Antibody recognition of a DUF732 domain-containing protein

A lone histidine supplied the only aromatic ring in the binding site on this target, a DUF732 domain-containing protein from Mycobacteriaceae. It stood on a helix, in a site otherwise made of acidic, polar and aliphatic residues. The binder was an antibody Fv. Nothing was measured at the bench: all structures and all effects on binding were computed predictions.

Target sequence: MAGFALGSAATAHAQTDDERFVNAVDTLGIETAATAEELPAVGHHVCDMLTAGLVGNPNPVPAVRGVVTTLAGNGMSKEQAVGLMRASSAVYCPQFARFMGR

Starting Fv: VH: EVQLVESGGGLVQPGGSLRLSCAASGFSDPFISYHWVRQAPGKGLEWVASIFTPDSSTYYADSVKGRFTISADTSKNTAYLQMNSLRAEDTAVYYCARLNNLSSPKNYNDYWGQGTLVTVSS VL: DIQMTQSPSSLSASVGDRVTITCRASQSTGSRLAWYQQKPGKAPKLLIYSASSLASGVPSRFSGSRSGTDFTLTISSLQPEDFATYYCQQKYRSPYTFGQGTKVEIK

Modelled complex:
């Protein structure tokens, strides 16, 4: 509903993490068969991979490269994989975001 | 070579049950969705259910909620549709489709089986 | 639920004609809309995903576009093998509804 009433329908401005993530993926031009309801699970899975590689490891480079390689497999370009990893970390695991852009 | 084969269709009385299988070969991707889509004789396509394998999240059409259960066994590359409390309006060809949710445009395609007929009749 | 209204329900055209099929969504789907071709007795085949992206192996005479909640499938020069029924499907939010279909017949 455009023009919603603030007292009862303010959820249009209560932007969820999932909504931000789906919009980020769309902006990156990552074209997938995933539905808007499935994409958050992809983002969380990316964060699980980052957690497994980064926690307890002072050198982030191998973990970050490993996630990019996994995402880029036969599926997407390296640029898209980096973008997806950045969007996932910015939205779902911001504690890792500082390792993504250099 | 990628193939999907549905099985388990047949004739069943109202109130009965069937379990459909969708066996996939040639797939190794980690981000897979299975979808069941049905088509009643002479009618259009109707989405029925889907499962996203990484987290096992499931989604159902309202017409089948509570009666149908989608599942997947990733070790066997197989999806299932358990259909309970079947009704005459469930009569259709049931297609299984398998999608790689992260495939790039260069390699993107979905894969569909040949369909399996379910007839619900007294 | 998001309703997909597809038009026309059928059309006849000659080989070489430009054919346009539309779907309108009752609510925003973003670009999460797919187009399928189905021939009698066969499973649907994906033509277009994400509103405008061509699936692998699909001829370039097929294209898709989006304007808001209006989506268009275009066949730039109809070929004899293109007679079929075409469906749109939104993939934004469950239930992932299809349009009712458009039957394309060759004159």
């Amino acid at each position: 509903m455009a023009g919603f009433a603030l007292g009862s329908a303010a959820t249009a401005h209560a932007q969820t993490d999932d909504e931000r993530f789906v919009n980020a993926v769309d902006t990156l031009g990552i074209e997938t068969a995933a539905t808007a309801e499935e994409l958050p699970a992809v983002g969380h899975h990316v964060c699980d991979m980052l957690t497994a590689g980064l926690v307890g490891n002072p050198n982030p480079v191998p973990a970050v490269r490993g996630v990019v390689t996994t995402l880029a497999g036969n599926g997407m370009s390296k640029e898209q994989a980096v973008g997806l990893m950045r969007a996932s970390s910015a939205v779902y695991c911001p504690q890792f975001a500082r390792f993504m852009g250099r | 070579e990628v193939q999907l084969v549905e099985s388990g269709g047949g004739l069943v009385q109202p109130g009965g049950s069937l379990r459909l299988s969708c066996a996939a070969s040639g797939f190794s991707d980690p981000f897979i969705s299975y979808h069941w889509v049905r088509q009643a004789p002479g009618k259009g396509l109707e989405w029925v259910a889907s499962i996203f394998t990484p987290d096992s999240s499931t989604y159902y059409a309202d017409s089948v909620k509570g009666r149908f259960t989608i599942s997947a066994d990733t070790s066997k590359n197989t999806a299932y549709l358990q259909m309970n409390s079947l009704r005459a309006e469930d009569t259709a060809v049931y297609y299984c489709a398998r999608l790689n949710n992260l495939s790039s445009p260069k390699n993107y395609n979905d894969y569909w089986g040949q369909g399996t007929l379910v007839t619900v009749s007294s | 639920d998001i309703q997909m209204t597809q038009s026309p329900s059928s059309l006849s055209a000659s080989v070489g004609d430009r054919v346009t099929i539309t779907c309108r969504a009752s609510q925003s789907t973003g670009s999460r809309l797919a187009w399928y071709q189905q021939k009698p007795g066969k499973a649907p085949k994906l033509l277009i995903y994400s509103a405008s992206s061509l699936a692998s192996g699909v001829p370039s005479r097929f294209s898709g576009s989006r304007s808001g909640t209006d989506f268009t499938l275009t066949i730039s020069s109809l070929q004899p093998e293109d007679f079929a029924t075409y469906y749109c499907q939104q993939k934004y939010r469950s239930p992932y509804t299809f349009g009712q279909g458009t039957k394309v017949e060759i004159k």

The prefixes H: and L: mark the binder's heavy and light chains, and target residues carry no prefix. Numbering runs sequentially along each chain. Each variant was made from the baseline, the best design up to that point, beginning with the starting Fv.

1. The substitution L:p.Tyr96Arg replaced a CDR-L3 tyrosine that lay against Thr35 and hydrogen-bonded to Thr35 and Glu37. It was predicted to make the Fv a looser binder than the baseline. The arginine kept the Thr35 contact, bonded to the Ala33 backbone and formed a salt bridge with Glu38, but H:Phe52 came away from Glu38, and L:Arg32 from Thr35 and Ala36. The ion pair apparently did not repay the disturbed packing and the cost of burying a charge.

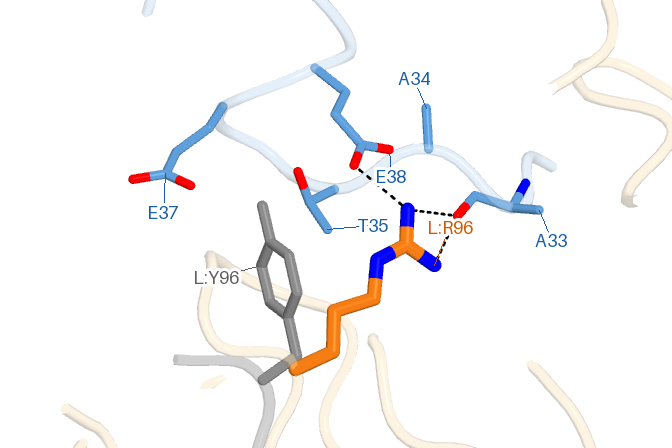
L:p.Tyr96Arg, with the old side chain in gray, the new one in orange, and target residues including Thr35, Glu37 and Glu38 in blue. Only one of the repeated predictions is pictured each time, with dashes for its possible hydrogen bonds; a bond that most other predictions lack is treated as absent in the text.

2. In CDR-H2, H:p.Ser50Glu replaced a serine that only grazed Glu38. In terms of predicted binding, this was a step backward from the baseline. The glutamate could not be placed with confidence, so the cause remained uncertain. A long, charged side chain may have fitted poorly here, particularly with another carboxylate nearby.

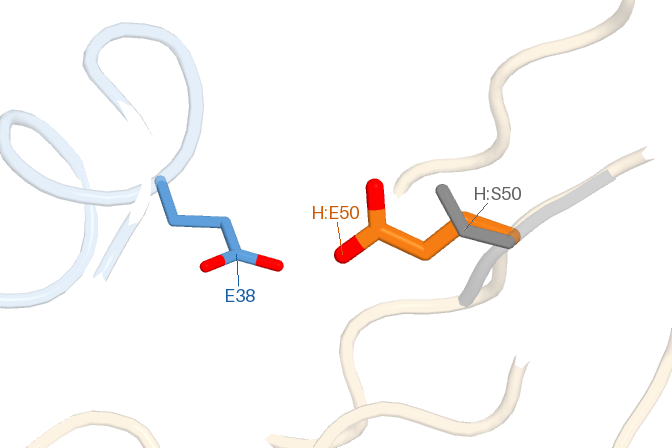
H:p.Ser50Glu beside target Glu38.

3. H:p.Tyr59Phe removed the hydroxyl from a CDR-H2 tyrosine that rested on Glu37 and hydrogen-bonded to its backbone. Carrying it, the Fv was expected to bind much like the baseline, which was retained. The phenyl ring still covered Glu37, suggesting that the ring mattered more than its hydroxyl. Elsewhere, H:Asp55 met Ala41 and H:Ser104 lost its main-chain pairing with Gly75.

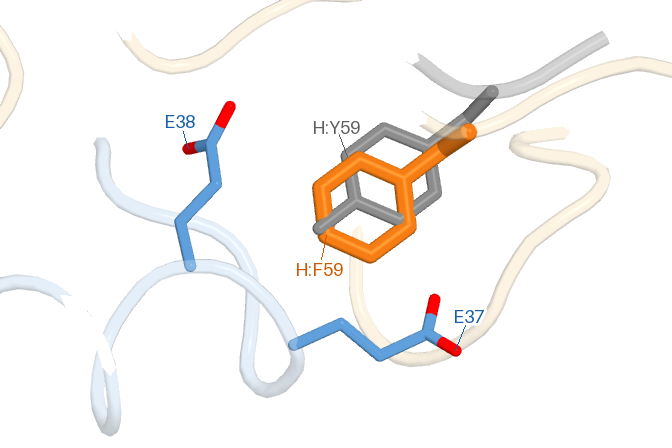
H:p.Tyr59Phe with target Glu37 and Glu38.

4. H:p.Pro105Asp + L:p.Ser53Asp changed two neighbors of Glu31, a CDR-H3 proline that touched it and a CDR-L2 serine that hydrogen-bonded to it. Afterward, computed affinity was roughly at parity with the baseline, and neither substitution was kept. H:Asp105 made no lasting contact, L:Asp53 brought a like charge close to Glu31, and H:Asp55 again met Ala41. Water around the target's loop may have softened the expected repulsion.

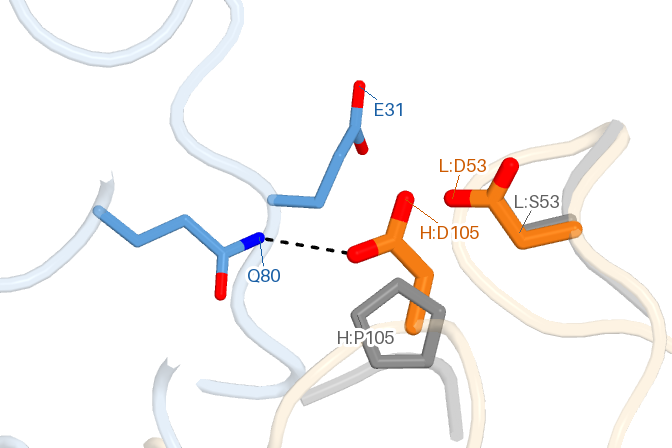
H:p.Pro105Asp + L:p.Ser53Asp with target Glu31 and Gln80.

5. H:p.Leu99Pro replaced a leucine at the start of CDR-H3 that leaned on Ala33. By prediction, it made the Fv a looser binder than the baseline. Proline still touched Ala33, and H:Tyr108 reached Thr32, but H:Asn101 lost its packing against Ala34 and its bond to Glu38, while H:Leu102 left Val42. Proline restricts the backbone and probably shifted the loop residues that followed it.

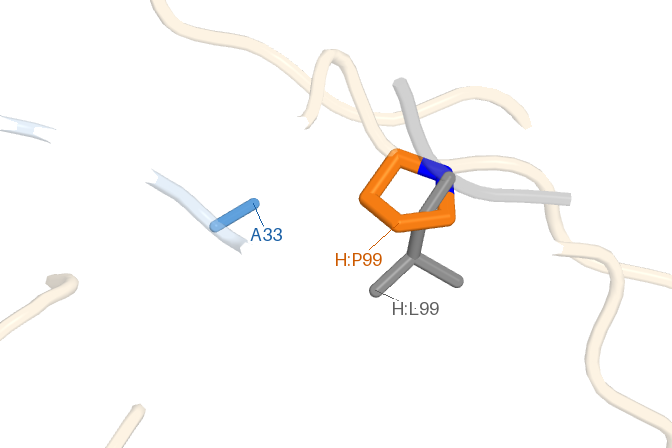
H:p.Leu99Pro beside target Ala33.

6. L:p.Tyr96Lys put a flexible cation in place of the CDR-L3 ring that contacted Thr35 and bonded to Thr35 and Glu37. For modelled binding, it was a large step backward from the baseline. No reliable position emerged for the lysine, so its contacts offered no explanation. Together with the arginine variant, it suggested that this position tolerated positive charge poorly despite the acids nearby.

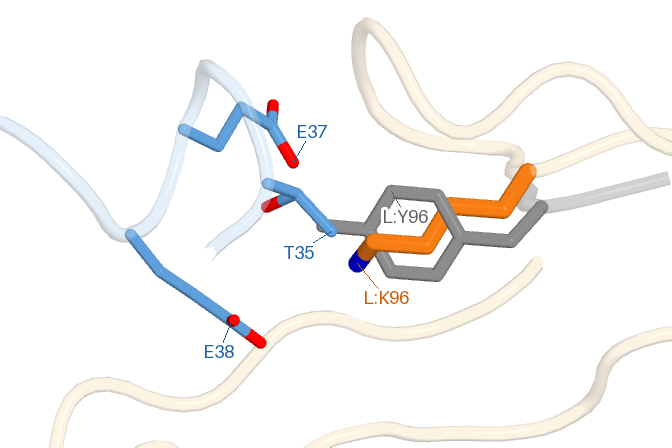
L:p.Tyr96Lys with target Thr35, Glu37 and Glu38.

7. H:p.Pro30Ile + L:p.Tyr96Leu replaced a CDR-H1 proline that had no stable target contact, along with the tyrosine that engaged Thr35 and Glu37. Carrying both, the Fv was predicted to bind better, and it became the baseline. H:Ile30 lay against His45 and bonded through its backbone to Asn74, while L:Leu96 kept the Thr35 packing without the hydrogen bonds. H:Asp55 also met Ala41 and H:Asn101 met Ala33, although L:Arg32 left Ala36. The gain could have come from the new CDR-H1 contacts, the compact nonpolar leucine or both, since neither substitution was tried alone.

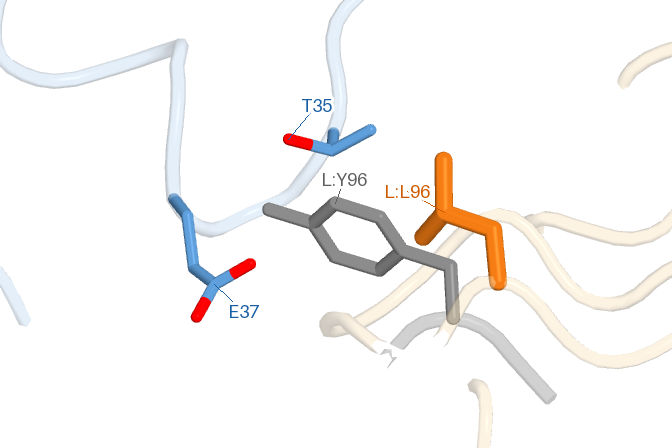
L:p.Tyr96Leu with target Thr35 and Glu37.

8. L:p.Leu96Ser exchanged the leucine resting on Thr35 for a small polar residue. The Fv then showed a large loss in predicted affinity relative to the baseline. Serine had no persistent target contact, L:Arg32 also left Thr35, and hydrogen bonds from H:Tyr59 to Glu37 and from H:Asn101 to Ala34 disappeared. New CDR-H1 contacts with Asn74 did not compensate. Nonpolar bulk here probably helped seat this whole stretch of the target's loop.

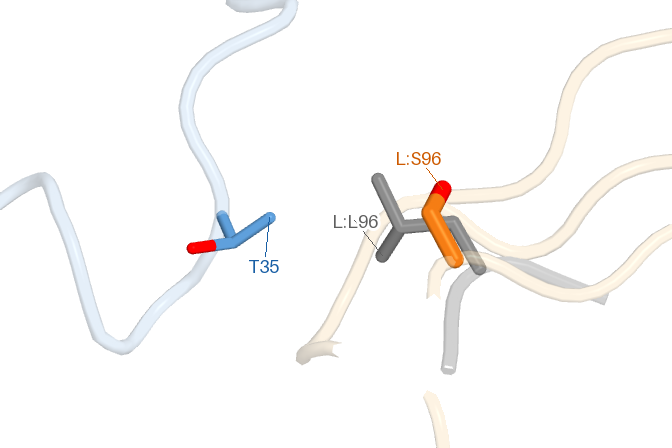
L:p.Leu96Ser beside target Thr35.

9. H:p.Asn101Leu altered a CDR-H3 asparagine that lay against Ala33 and Ala34, paired with their backbones and hydrogen-bonded to Glu38. It likely left the Fv neither tighter nor looser than the baseline in the predictions, and was not kept. Leucine preserved the alanine packing but traded those bonds for one from its backbone to Thr32. H:Phe31 engaged Asn74, while contacts with Ala41, Glu37 and Gly75 were lost elsewhere. The gains and losses seemed to cancel.

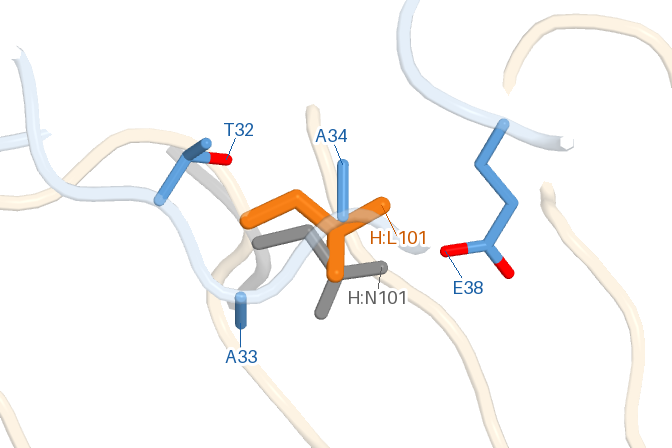
H:p.Asn101Leu with target Thr32, Ala33, Ala34 and Glu38.

10. H:p.Phe31Tyr added a hydroxyl to the CDR-H1 ring that sat against Val42, His45 and Leu71. In terms of predicted binding, it was an improvement over the baseline and was carried forward. Tyrosine kept those contacts, hydrogen-bonded to His45, and engaged Asn74 through both packing and a backbone hydrogen bond. The hydroxyl probably gave the histidine a polar partner without sacrificing the ring's fit against the helices.

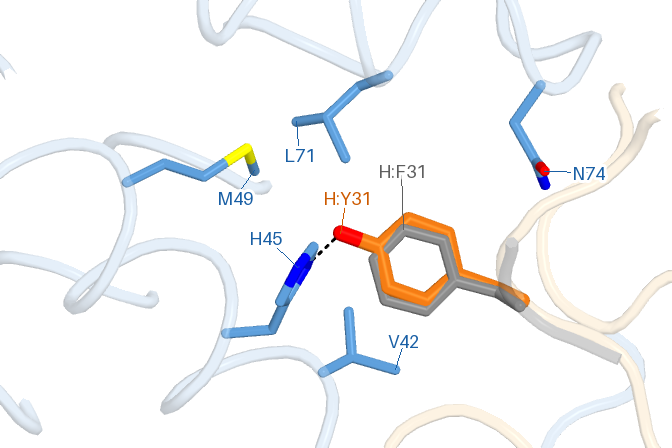
H:p.Phe31Tyr with target Val42, His45, Met49, Leu71 and Asn74.

11. L:p.Arg32Met replaced a CDR-L1 arginine that formed a salt bridge with Asp26, bonded to the Ala34 backbone and touched Thr35. With methionine, the Fv was expected to bind worse than the baseline. The new side chain spread over Thr35, Ala36 and Leu39, and L:Ser31 picked up a hydrogen bond to Asp26. Broader packing and a neutral donor apparently could not replace the charge and hydrogen bonding of the guanidinium group.

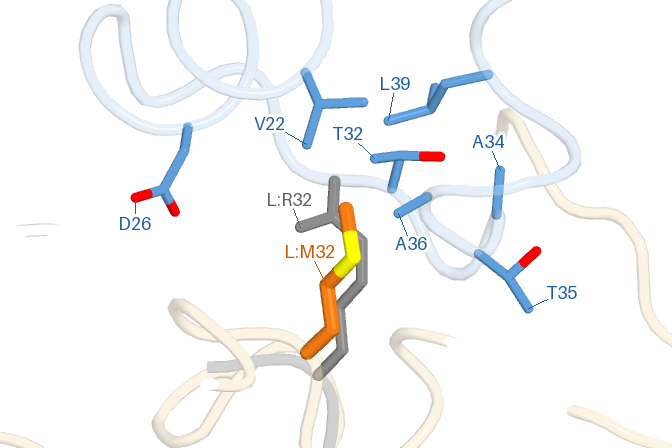
L:p.Arg32Met with target residues including Asp26, Ala34, Thr35, Ala36 and Leu39.

12. H:p.Asn101Arg changed the asparagine that ran alongside Ala33 and Ala34 and bonded to Glu38. After this substitution, computed affinity fell below that of the baseline. Arginine retained the backbone pairing and alanine packing and formed a salt bridge with Glu38, while H:Tyr59 lost its bond to the Glu37 backbone. These contacts did not readily explain the loss, though stripping water from a bulky cation may have cost more than the ion pair returned.

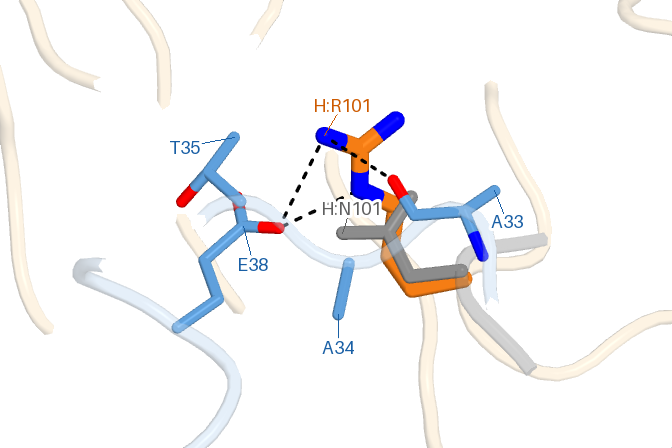
H:p.Asn101Arg with target Ala33, Ala34, Thr35 and Glu38.

13. H:p.Ser103Thr added a methyl group to a CDR-H3 serine in only glancing contact with Glu31, Asn74 and Gly75. As modelled, it made the Fv neither a tighter nor a looser binder, and the baseline stood. Threonine lay against Gly75 and bonded to its backbone, and other CDR-H3 residues gained bonds to Thr32, Asn74 and Gly75, whereas H:Tyr59 lost its bond to Glu37. The new hydrogen bonds may have done little more than replace bonds to water.

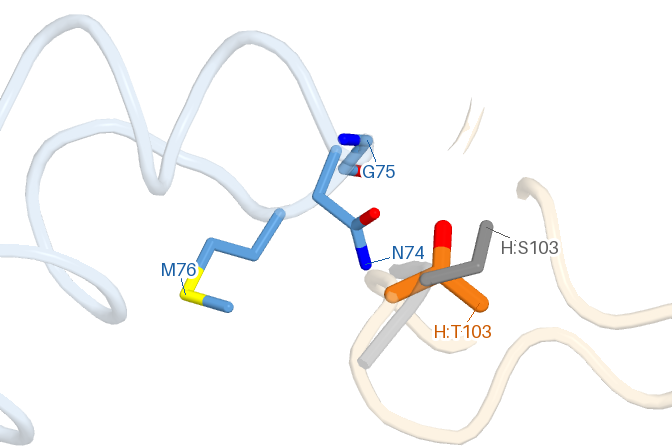
H:p.Ser103Thr with target Asn74, Gly75 and Met76.

14. H:p.Ser50Arg placed a long cation where the CDR-H2 serine had just brushed Glu38. For predicted binding, it was a step backward from the baseline. Arginine formed a salt bridge with Glu38, and the bond between H:Tyr59 and the Glu37 backbone was lost. Because glutamate had also been unfavorable here, the position probably suited a small neutral residue better than a long one of either charge.

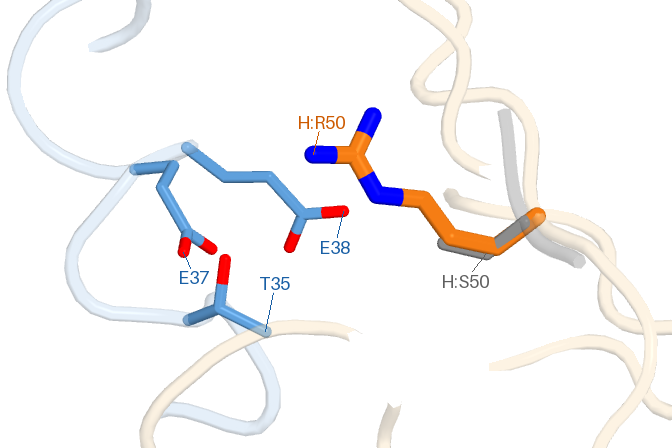
H:p.Ser50Arg with target Thr35, Glu37 and Glu38.

15. H:p.Asp29Tyr replaced a CDR-H1 aspartate that scarcely reached Asn74. Carrying tyrosine, the Fv was predicted to bind better than the baseline and took its place. The ring settled against Asn74, and the H:Leu102 backbone gained a hydrogen bond to the same residue, although H:Asn101 lost its packing against Ala33. A broad, neutral ring plausibly covered the end of this helix better than a short, strongly hydrated carboxylate.

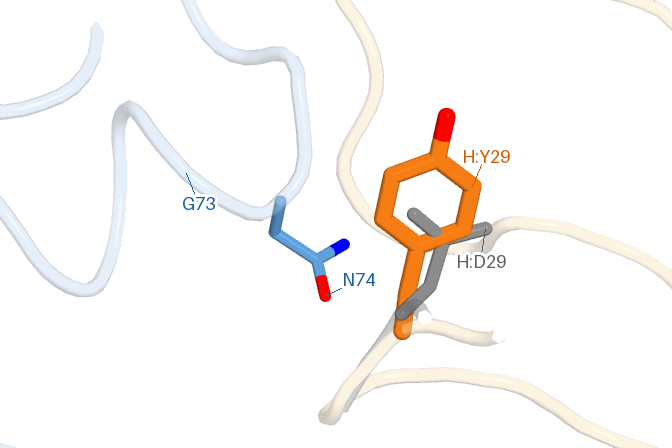
H:p.Asp29Tyr with target Gly73 and Asn74.

16. H:p.Tyr31Val + L:p.Ser53Asn replaced the tyrosine that engaged Val42, His45, Leu71 and Asn74, together with the serine bonded to Glu31. A large loss in predicted affinity followed, relative to the baseline. H:Val31 held only the Asn74 contacts, whereas L:Asn53 preserved the bond to Glu31, and H:Leu102 gained packing against Asn74. Removal of the ring from the helical surface was the likelier cause, although the two substitutions were not separated.

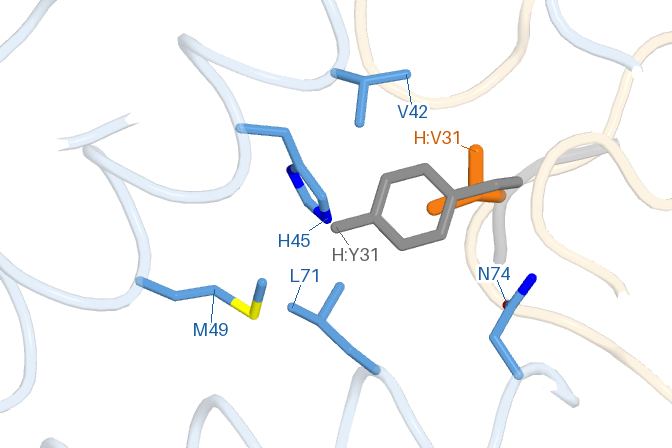
H:p.Tyr31Val with target Val42, His45, Met49, Leu71 and Asn74.

17. H:p.Tyr108Trp enlarged a CDR-H3 aromatic residue that touched Ala33. The Fv was expected to be neither tighter nor looser than the baseline, so tyrosine stayed. The indole extended across Glu31, Thr32 and Ala33, and H:Asn101 regained its packing against Ala33. Extra coverage of this largely polar stretch of loop seemed to be worth little.

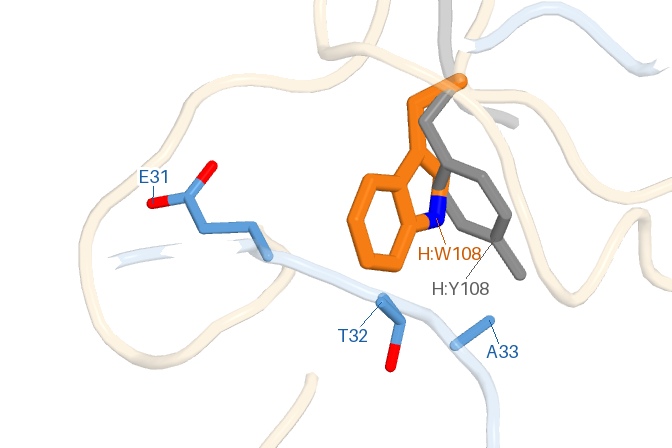
H:p.Tyr108Trp with target Glu31, Thr32 and Ala33.

18. H:p.Tyr59Trp replaced the CDR-H2 tyrosine that lay on Glu37 and bonded to its backbone. In computed binding, it was neither a gain nor a loss relative to the baseline, and it was not kept. Tryptophan gave up the hydrogen bond but touched both Glu37 and Glu38. Since phenylalanine had behaved similarly, any of these three aromatic side chains appeared adequate.

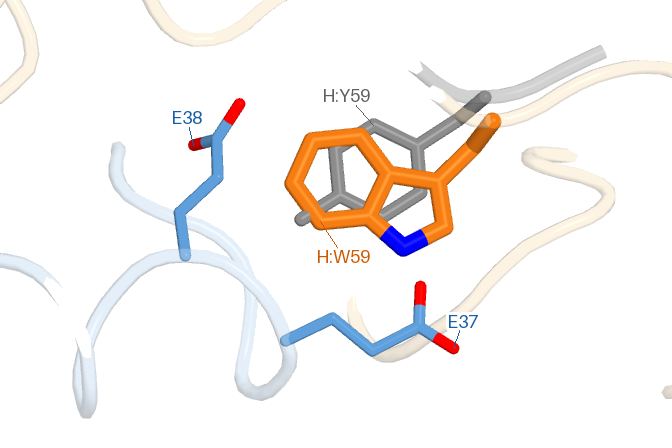
H:p.Tyr59Trp with target Glu37 and Glu38.

The best design overall was variant 15, which carried H:p.Asp29Tyr + H:p.Pro30Ile + H:p.Phe31Tyr + L:p.Tyr96Leu. It was predicted to bind far better than the starting Fv, and its interface was modelled with confidence.

Final Fv: VH: EVQLVESGGGLVQPGGSLRLSCAASGFSYIYISYHWVRQAPGKGLEWVASIFTPDSSTYYADSVKGRFTISADTSKNTAYLQMNSLRAEDTAVYYCARLNNLSSPKNYNDYWGQGTLVTVSS VL: DIQMTQSPSSLSASVGDRVTITCRASQSTGSRLAWYQQKPGKAPKLLIYSASSLASGVPSRFSGSRSGTDFTLTISSLQPEDFATYYCQQKYRSPLTFGQGTKVEIK

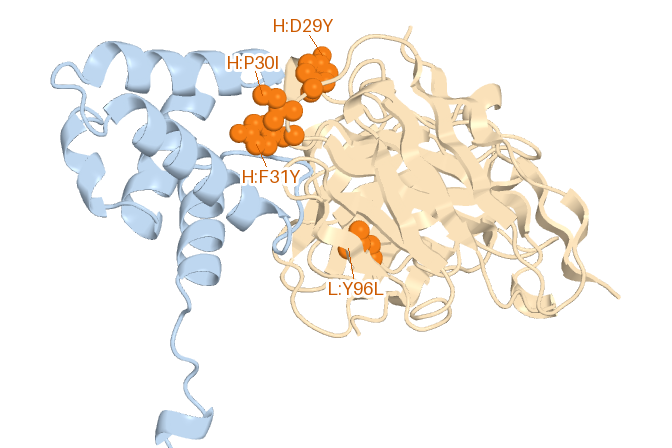
The final complex, with the target in pale blue, the binder in pale orange and the side chains that differ from the start as orange spheres.

On the target's helices, the predictions favored aromatic and nonpolar side chains. H:Tyr31 covered Val42, His45 and Leu71 and offered the histidine a hydrogen bond, while H:Tyr29 lay against Asn74. H:Ile30 also bonded to Asn74 through its backbone, though its own contribution was never isolated. H:Phe52 and H:Leu102 supplied further packing around Val42 but were not varied.

Along the loop from Glu31 to Glu37, the predictions favored an uncharged side chain with nonpolar bulk, such as L:Leu96, against Thr35. They also favored keeping L:Arg32 paired with nearby Asp26, a small residue at H:Ser50, and CDR-H3 lying along Ala33 and Ala34. H:Tyr59 and H:Tyr108 accepted other aromatic rings, and changes near Glu31 and Gly75 brought no gain.

The predictions argued against proline in place of H:Leu99, a small polar residue in place of L:Leu96 and, with less certainty about the cause, loss of the H:Tyr31 ring. They also argued against adding cations around Glu38: arginine formed that salt bridge from three different positions, and predicted binding weakened each time.